# Refining a minibinder against endoribonuclease YbeY

A protein surface that mixes greasy rings, charged groups and exposed backbone poses a chemical problem: a binder has to cover the nonpolar parts without leaving the polar ones short of partners. The surface here belonged to the endoribonuclease YbeY from Anaerolineaceae, and the binder was a 94-residue minibinder. All structures and changes in binding came from computation, and none was measured.

Target sequence: MIEIMIPSTFKTKMHEKLFKNRAISAYHYLDLDKNVVTVKICADDEMRSLNKTYRGIDQSTDVLSFNLDFTEPQSDKSYLGDIVISLPTAQIQADEHHQPLENEMIYLLIHGLLHLMGYDHQTVDQEQEMAALQEKIFNQVIEKEHE

Starting binder: NKKVSDETIDKWFEKLKEIAKEAVEKGLDPNGDHDFSGFDFSGLSPEEKFKFIRMFEIYIPYIVKALKLDKEAMKEALEELKEELKENVKKLLQ

Much of the site lay on a target loop running from Leu68 to Gln74. The target's Tyr79, the strand residues Phe66 and Asp82, and a helix carrying Tyr54 also contributed. The binder met this surface with its second and third helices. Each step edited the template, meaning the best design up to that point.

## Step 1: Asn31→Lys + Glu47→Lys

As far as binding the target went, Asn31→Lys + Glu47→Lys was predicted to be beneficial. In a binder loop, Asn31 had made no lasting contact, whereas Lys31 formed a salt bridge with target Glu3. In helix 2, Glu47 had paired with target Arg55, and Lys47 instead lay against target Tyr54, as the long hydrocarbon stem of lysine allows.

The surroundings shifted too. Binder Phe50 picked up target Leu50, and binder Tyr62 gained packing and a hydrogen bond with target Glu72. Binder Pro46 left target Tyr54, and binder Lys51 lost its hydrogen bond to the backbone of target Asn67. The gain could not be assigned to either lysine alone, and both entered the template.

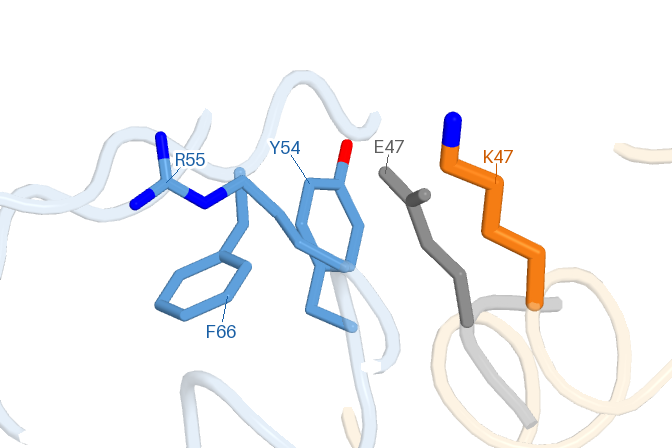
Glu47→Lys near target Tyr54, Arg55 and Phe66, with the old side chain in gray, the new one in orange and target residues in blue. These views use one predicted model apiece and draw its polar contacts as dashes; some don't hold up in repeat predictions, and the text doesn't count them.

## Step 2: Arg54→Glu

The computed verdict on Arg54→Glu was sharply reduced binding. From helix 2, Arg54 had formed a salt bridge with target Asp82 and a hydrogen bond with target Tyr79. Glu54 kept only the packing against target Leu68 and put a negative charge beside Asp82. Binder Lys31 also lost its salt bridge, although binder Lys51 regained its backbone hydrogen bond. Turning attraction into repulsion probably explained much of the loss, and the edit was dropped.

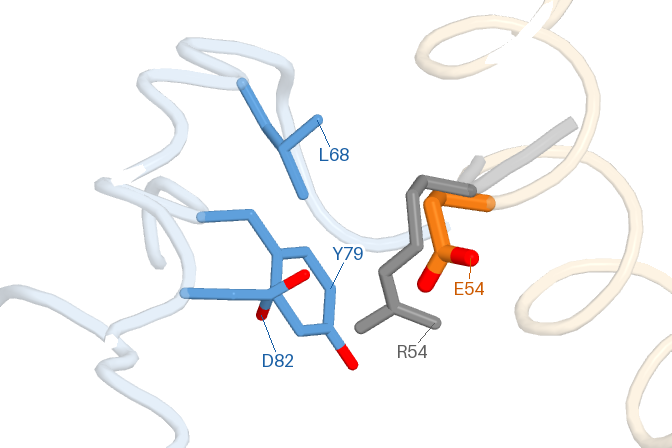
Arg54→Glu with target Leu68, Tyr79 and Asp82.

## Step 3: Lys47→Leu + Lys91→Arg

Against the target, the Lys47→Leu + Lys91→Arg variant was predicted to perform worse than the template. Leu47 rested on target Tyr54 as the lysine had. In helix 3, Lys91 had hydrogen-bonded to target Thr71, but Arg91 only grazed target Asp69, Phe70 and Thr71. Binder Asn88 also lost packing against Thr71, while binder Lys51 recovered its bond to target Asn67.

Arginine retains lysine's charge but presents it on a broad, flat group, which may have fitted poorly here. The leucine could also have contributed, and neither edit was kept.

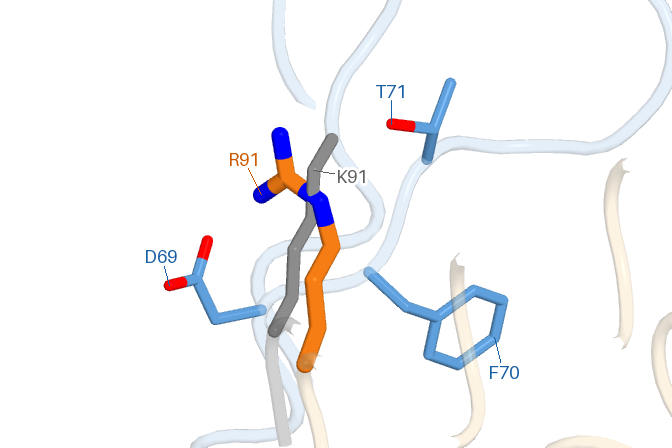
Lys91→Arg with target Asp69, Phe70 and Thr71.

## Step 4: Glu84→Asp

The binder with Glu84→Asp was expected to underperform the template. Glu84, in helix 3, had packed against target Pro73 and Gln74 and hydrogen-bonded to the Gln74 backbone. Asp84 hardly reached either residue. Aspartate has the same charge but is one methylene shorter, so reach seemed to matter. Glu84 stayed.

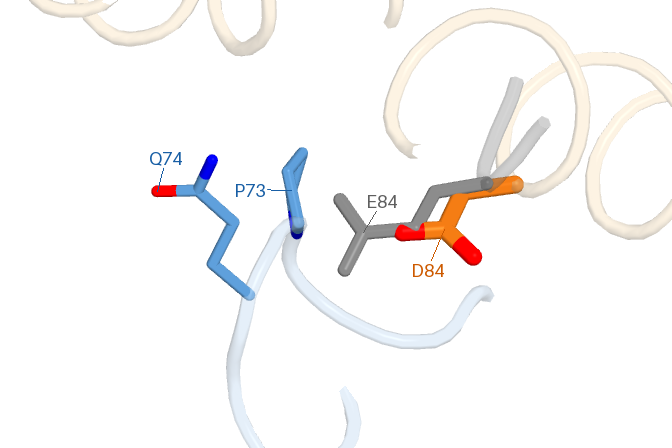
Glu84→Asp beside target Pro73 and Gln74.

## Step 5: Ile58→Trp

According to the structural model, Ile58→Trp greatly decreased binding to the target. Ile58, in helix 2, had sat against target Phe70 and Tyr79. Trp58 kept both and added target Met1, Val36 and Pro73. More contacts did not mean a better fit: the large, rigid indole may have crowded a space suited to something smaller. The edit was discarded.

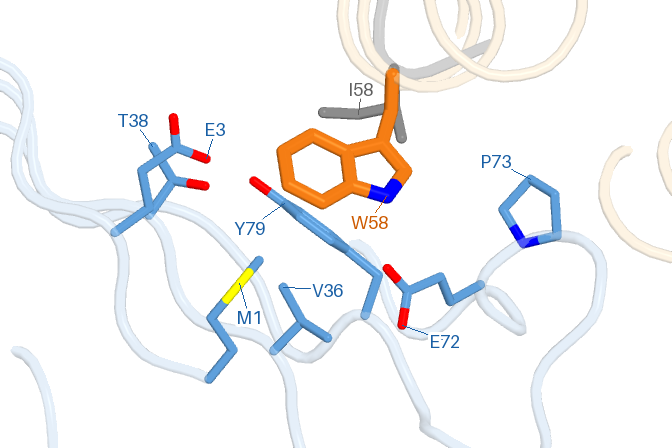
Ile58→Trp among target Met1, Glu3, Val36, Thr38, Glu72, Pro73 and Tyr79.

## Step 6: Tyr59→Arg + Lys91→Met

For binding, Tyr59→Arg + Lys91→Met was predicted to be strongly detrimental. Arg59, in helix 2, still touched target Pro73, but without the aromatic face that tyrosine offers a proline ring. Met91 lacked the amino group that had bonded to target Thr71, and merely brushed target Asp69 and Phe70. Binder Tyr62 and Asn88 also lost packing against target Glu72 and Thr71, respectively. Either edit could have been responsible, and both were left behind.

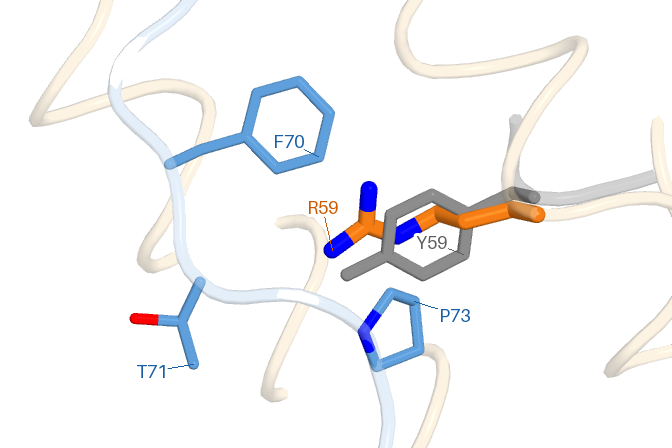
Tyr59→Arg with target Phe70, Thr71 and Pro73.

## Step 7: Glu80→Asp + Glu84→Lys

The modelled verdict on Glu80→Asp + Glu84→Lys was reduced binding. In helix 3, Glu80 had only skimmed target Gln74, and Asp80 made no persistent contact. Lys84 packed against target Pro73 and hydrogen-bonded to its backbone, giving up the bond to Gln74. Binder Leu81 lost its contact with Gln74, and binder Asn88 its packing against target Thr71.

A lysine donates hydrogen bonds where a glutamate accepts them, so it needs a different partner. That exchange may have loosened the helix against the loop, though the two edits were not separated. The template stood.

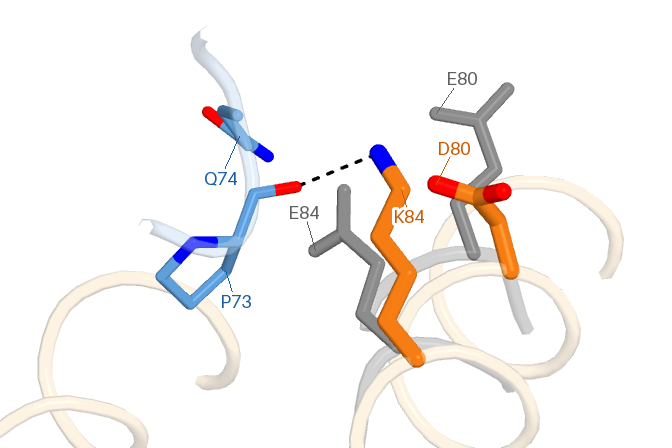
Glu84→Lys and Glu80→Asp near target Pro73 and Gln74.

## Step 8: Ile58→Val

Against the target, the Ile58→Val variant was predicted to perform better than the template. Despite having one carbon fewer, Val58 retained target Phe70 and Tyr79 and also packed against target Pro73. Together with the tryptophan result, this suggested a tight space in which a compact nonpolar side chain let the surfaces settle together. Val58 joined the two lysines from step 1 in the template.

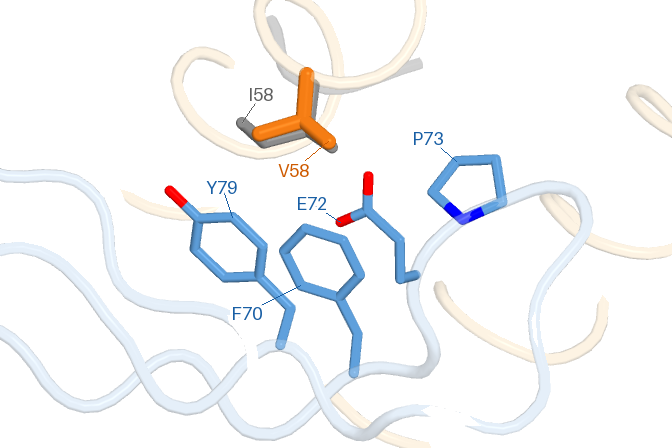
Ile58→Val with target Phe70, Glu72, Pro73 and Tyr79.

## Step 9: Thr8→Lys

The binder with Thr8→Lys was computed to roughly match the template. Position 8 lay in helix 1, where neither side chain had any lasting contact with the target. The added charge apparently had no partner to act on, and the edit was not adopted.

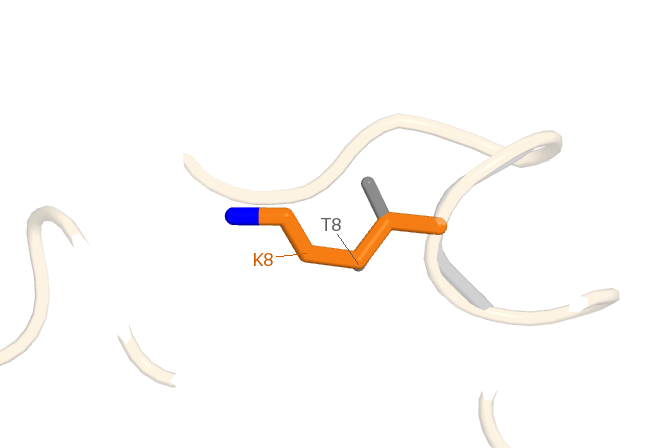
Thr8→Lys, with no target residue near enough to be drawn.

## Step 10: Arg54→Gln + Glu80→Asp

According to the model, Arg54→Gln + Glu80→Asp decreased binding to the target. Gln54 lay against target Leu68 but had lost arginine's bonds to target Tyr79 and Asp82. Position 80 grazed target Gln74 both before and after. Elsewhere, binder Asp33 gained a salt bridge with target Lys40 while approaching the like charge of target Glu46.

The predicted loss was milder than in step 2, consistent with a neutral amide removing an attraction without adding a repulsion, although Asp80 clouded the comparison. Neither edit was retained.

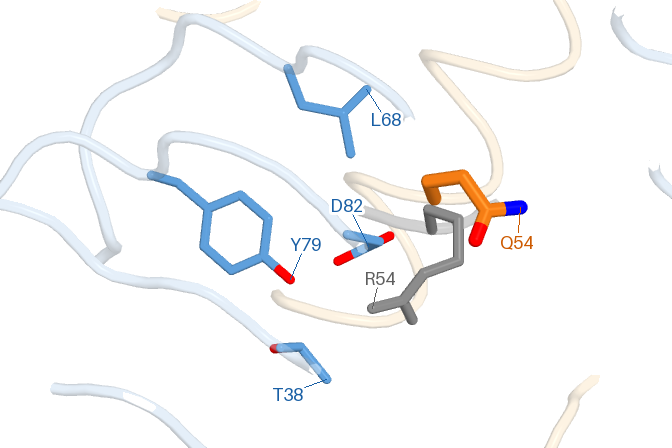
Arg54→Gln with target Thr38, Leu68, Tyr79 and Asp82.

## Step 11: Lys3→Tyr + Glu76→Lys

As far as binding went, Lys3→Tyr + Glu76→Lys was predicted to be about neutral. Position 3, in the binder's opening loop, and position 76, in helix 3, had no stable target contact in either form. That probably explained why a new ring and a reversed charge mattered so little. The template was unchanged.

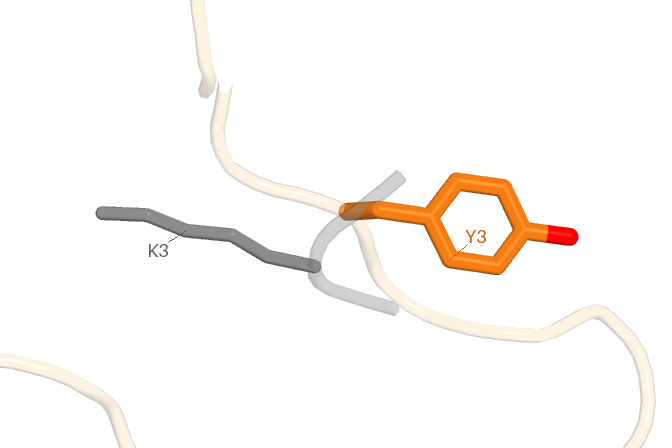
Lys3→Tyr, with no target residue within drawing range.

## Step 12: Asn88→Asp

The predicted verdict on Asn88→Asp was greatly reduced binding. Asn88, in helix 3, had packed against target Phe70 and hydrogen-bonded to the backbone of target Thr71. Asp88 did both as well, so the contacts did not explain the result. One possibility was the cost of shielding a carboxylate from water against a loop that already carried the target's acidic Asp69 and Glu72. The edit was rejected.

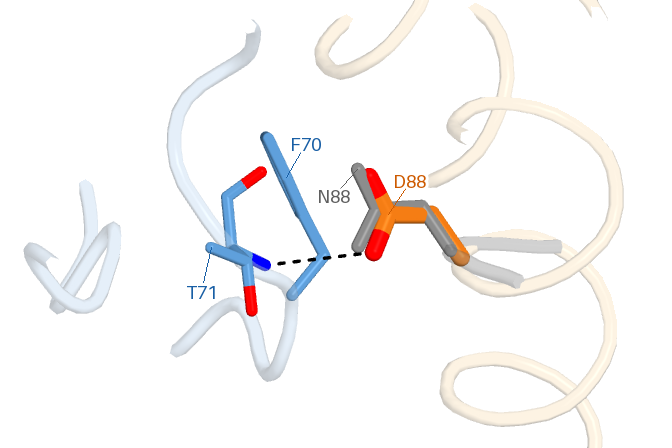
Asn88→Asp beside target Phe70 and Thr71.

## Step 13: Tyr62→His + Glu84→Asn

Against the target, the Tyr62→His + Glu84→Asn variant was expected to perform far worse than the template. Tyr62, in helix 2, had packed across target Glu72, Pro73 and Gln74 and hydrogen-bonded to Glu72. The smaller His62 hydrogen-bonded to both Glu72 and Gln74 but packed only against Pro73. Asn84 lost the bond to the Gln74 backbone and scarcely met target Thr71 and Pro73.

Reduced ring coverage and a shorter reach may both have counted, in unknown proportion. Both edits were set aside.

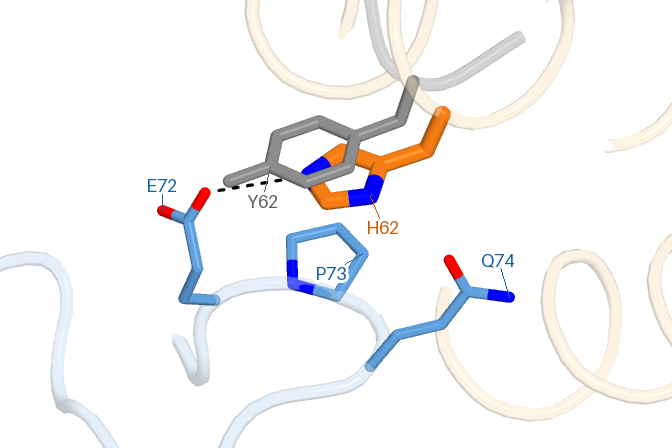
Tyr62→His with target Glu72, Pro73 and Gln74.

## Step 14: Glu83→Lys

The binder with Glu83→Lys was predicted to be about level with the template. Although position 83 directly preceded the contact residue Glu84 in helix 3, neither its glutamate nor the lysine engaged the target consistently. Successive residues in a helix point about 100 degrees apart, so neighbours can have very different roles. Glu83 remained.

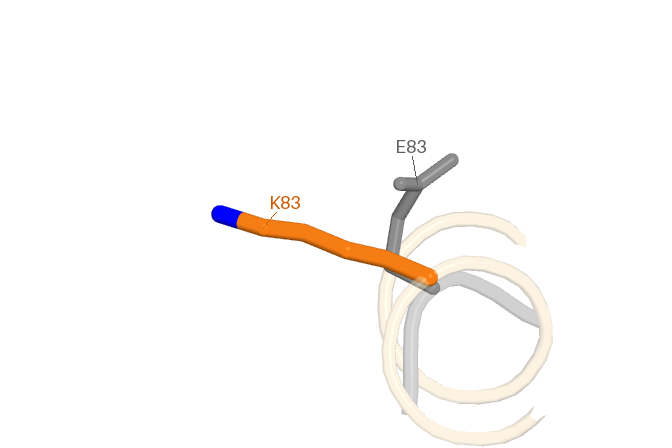
Glu83→Lys, with no target residue close enough to appear.

## Step 15: Asn88→Ser

According to the structural model, Asn88→Ser decreased binding to the target. Ser88 still touched target Phe70 but no longer bonded to the backbone of target Thr71, presumably because it was too short. A new contact between binder Tyr59 and Phe70 did not appear to compensate. Read alongside step 12, this suggested that the position needed both asparagine's reach and its neutrality, and Asn88 was kept.

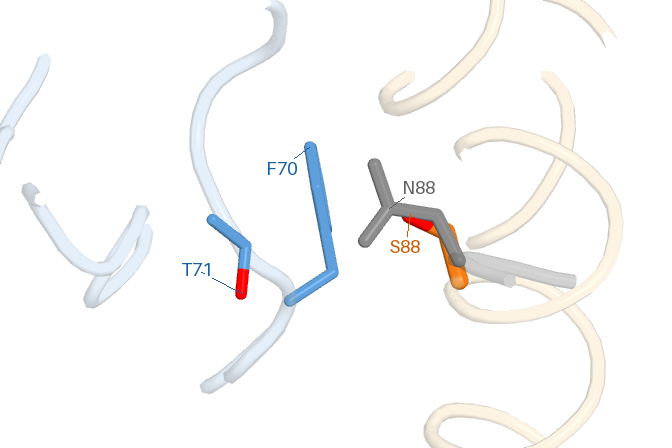
Asn88→Ser beside target Phe70 and Thr71.

## Step 16: Met55→Phe

For binding the target, Met55→Phe was computed to be highly detrimental. Both side chains packed against target Phe70 from helix 2, but with Phe55 present, binder Val58 lost its contact with target Pro73. Flexible methionine can mould itself around an aromatic ring, whereas a second rigid ring may have propped the surfaces apart. The edit was not carried forward.

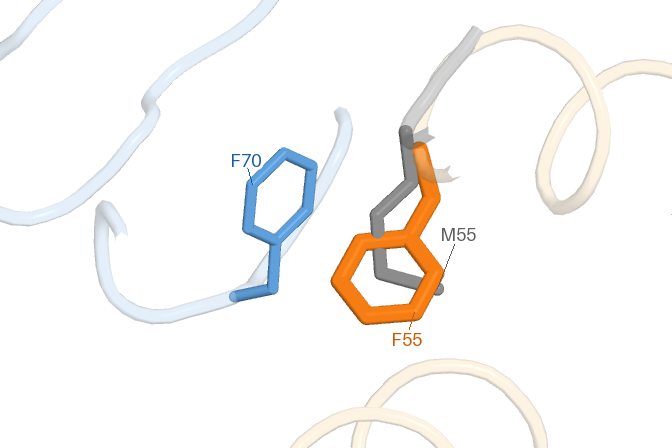
Met55→Phe against target Phe70.

## The resulting design

The best design was the template from step 8, carrying Asn31→Lys + Glu47→Lys + Ile58→Val. It was predicted to bind far better than the starting binder, and its interface was modelled with confidence.

Final binder: NKKVSDETIDKWFEKLKEIAKEAVEKGLDPKGDHDFSGFDFSGLSPKEKFKFIRMFEVYIPYIVKALKLDKEAMKEALEELKEELKENVKKLLQ

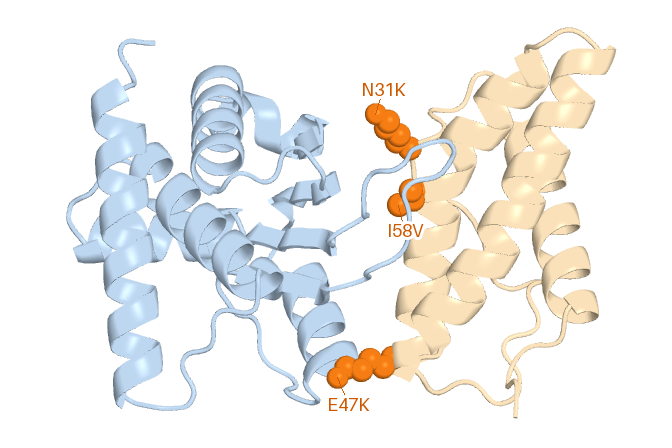
The whole final complex, with the target in pale blue, the binder in pale orange and the side chains that differ from the start as orange spheres.

## What this target wants from a binder

The predictions favored compact or flexible nonpolar side chains around target Phe70: valine at binder position 58 and methionine at 55. Large aromatics fared badly at both. Binder Tyr59 and Tyr62 covered target Pro73, and the designs that replaced either did much worse, though always with a second edit present. Binder Phe50, Lys51, Leu81 and Leu92 supplied further packing but were never varied.

Among the polar contacts, the models favored a positive arginine at binder position 54, facing target Asp82 and Tyr79. Along helix 3 they favored the long glutamate at 84 for the target's Gln74 backbone and the neutral asparagine at 88 for its Thr71 backbone. Binder Lys91, bonded to the same threonine, also seemed worth keeping, as did Lys31 and Lys47, which faced target Glu3 and Tyr54. The evidence for those three came only from paired edits.

The changes to avoid, on these predictions, were negative charge at binder positions 54 and 88, extra bulk at 55 and 58, and shortening of the side chains that reached the target's backbone. Edits at binder positions 3, 8, 76 and 83, which did not engage the target, made little predicted difference.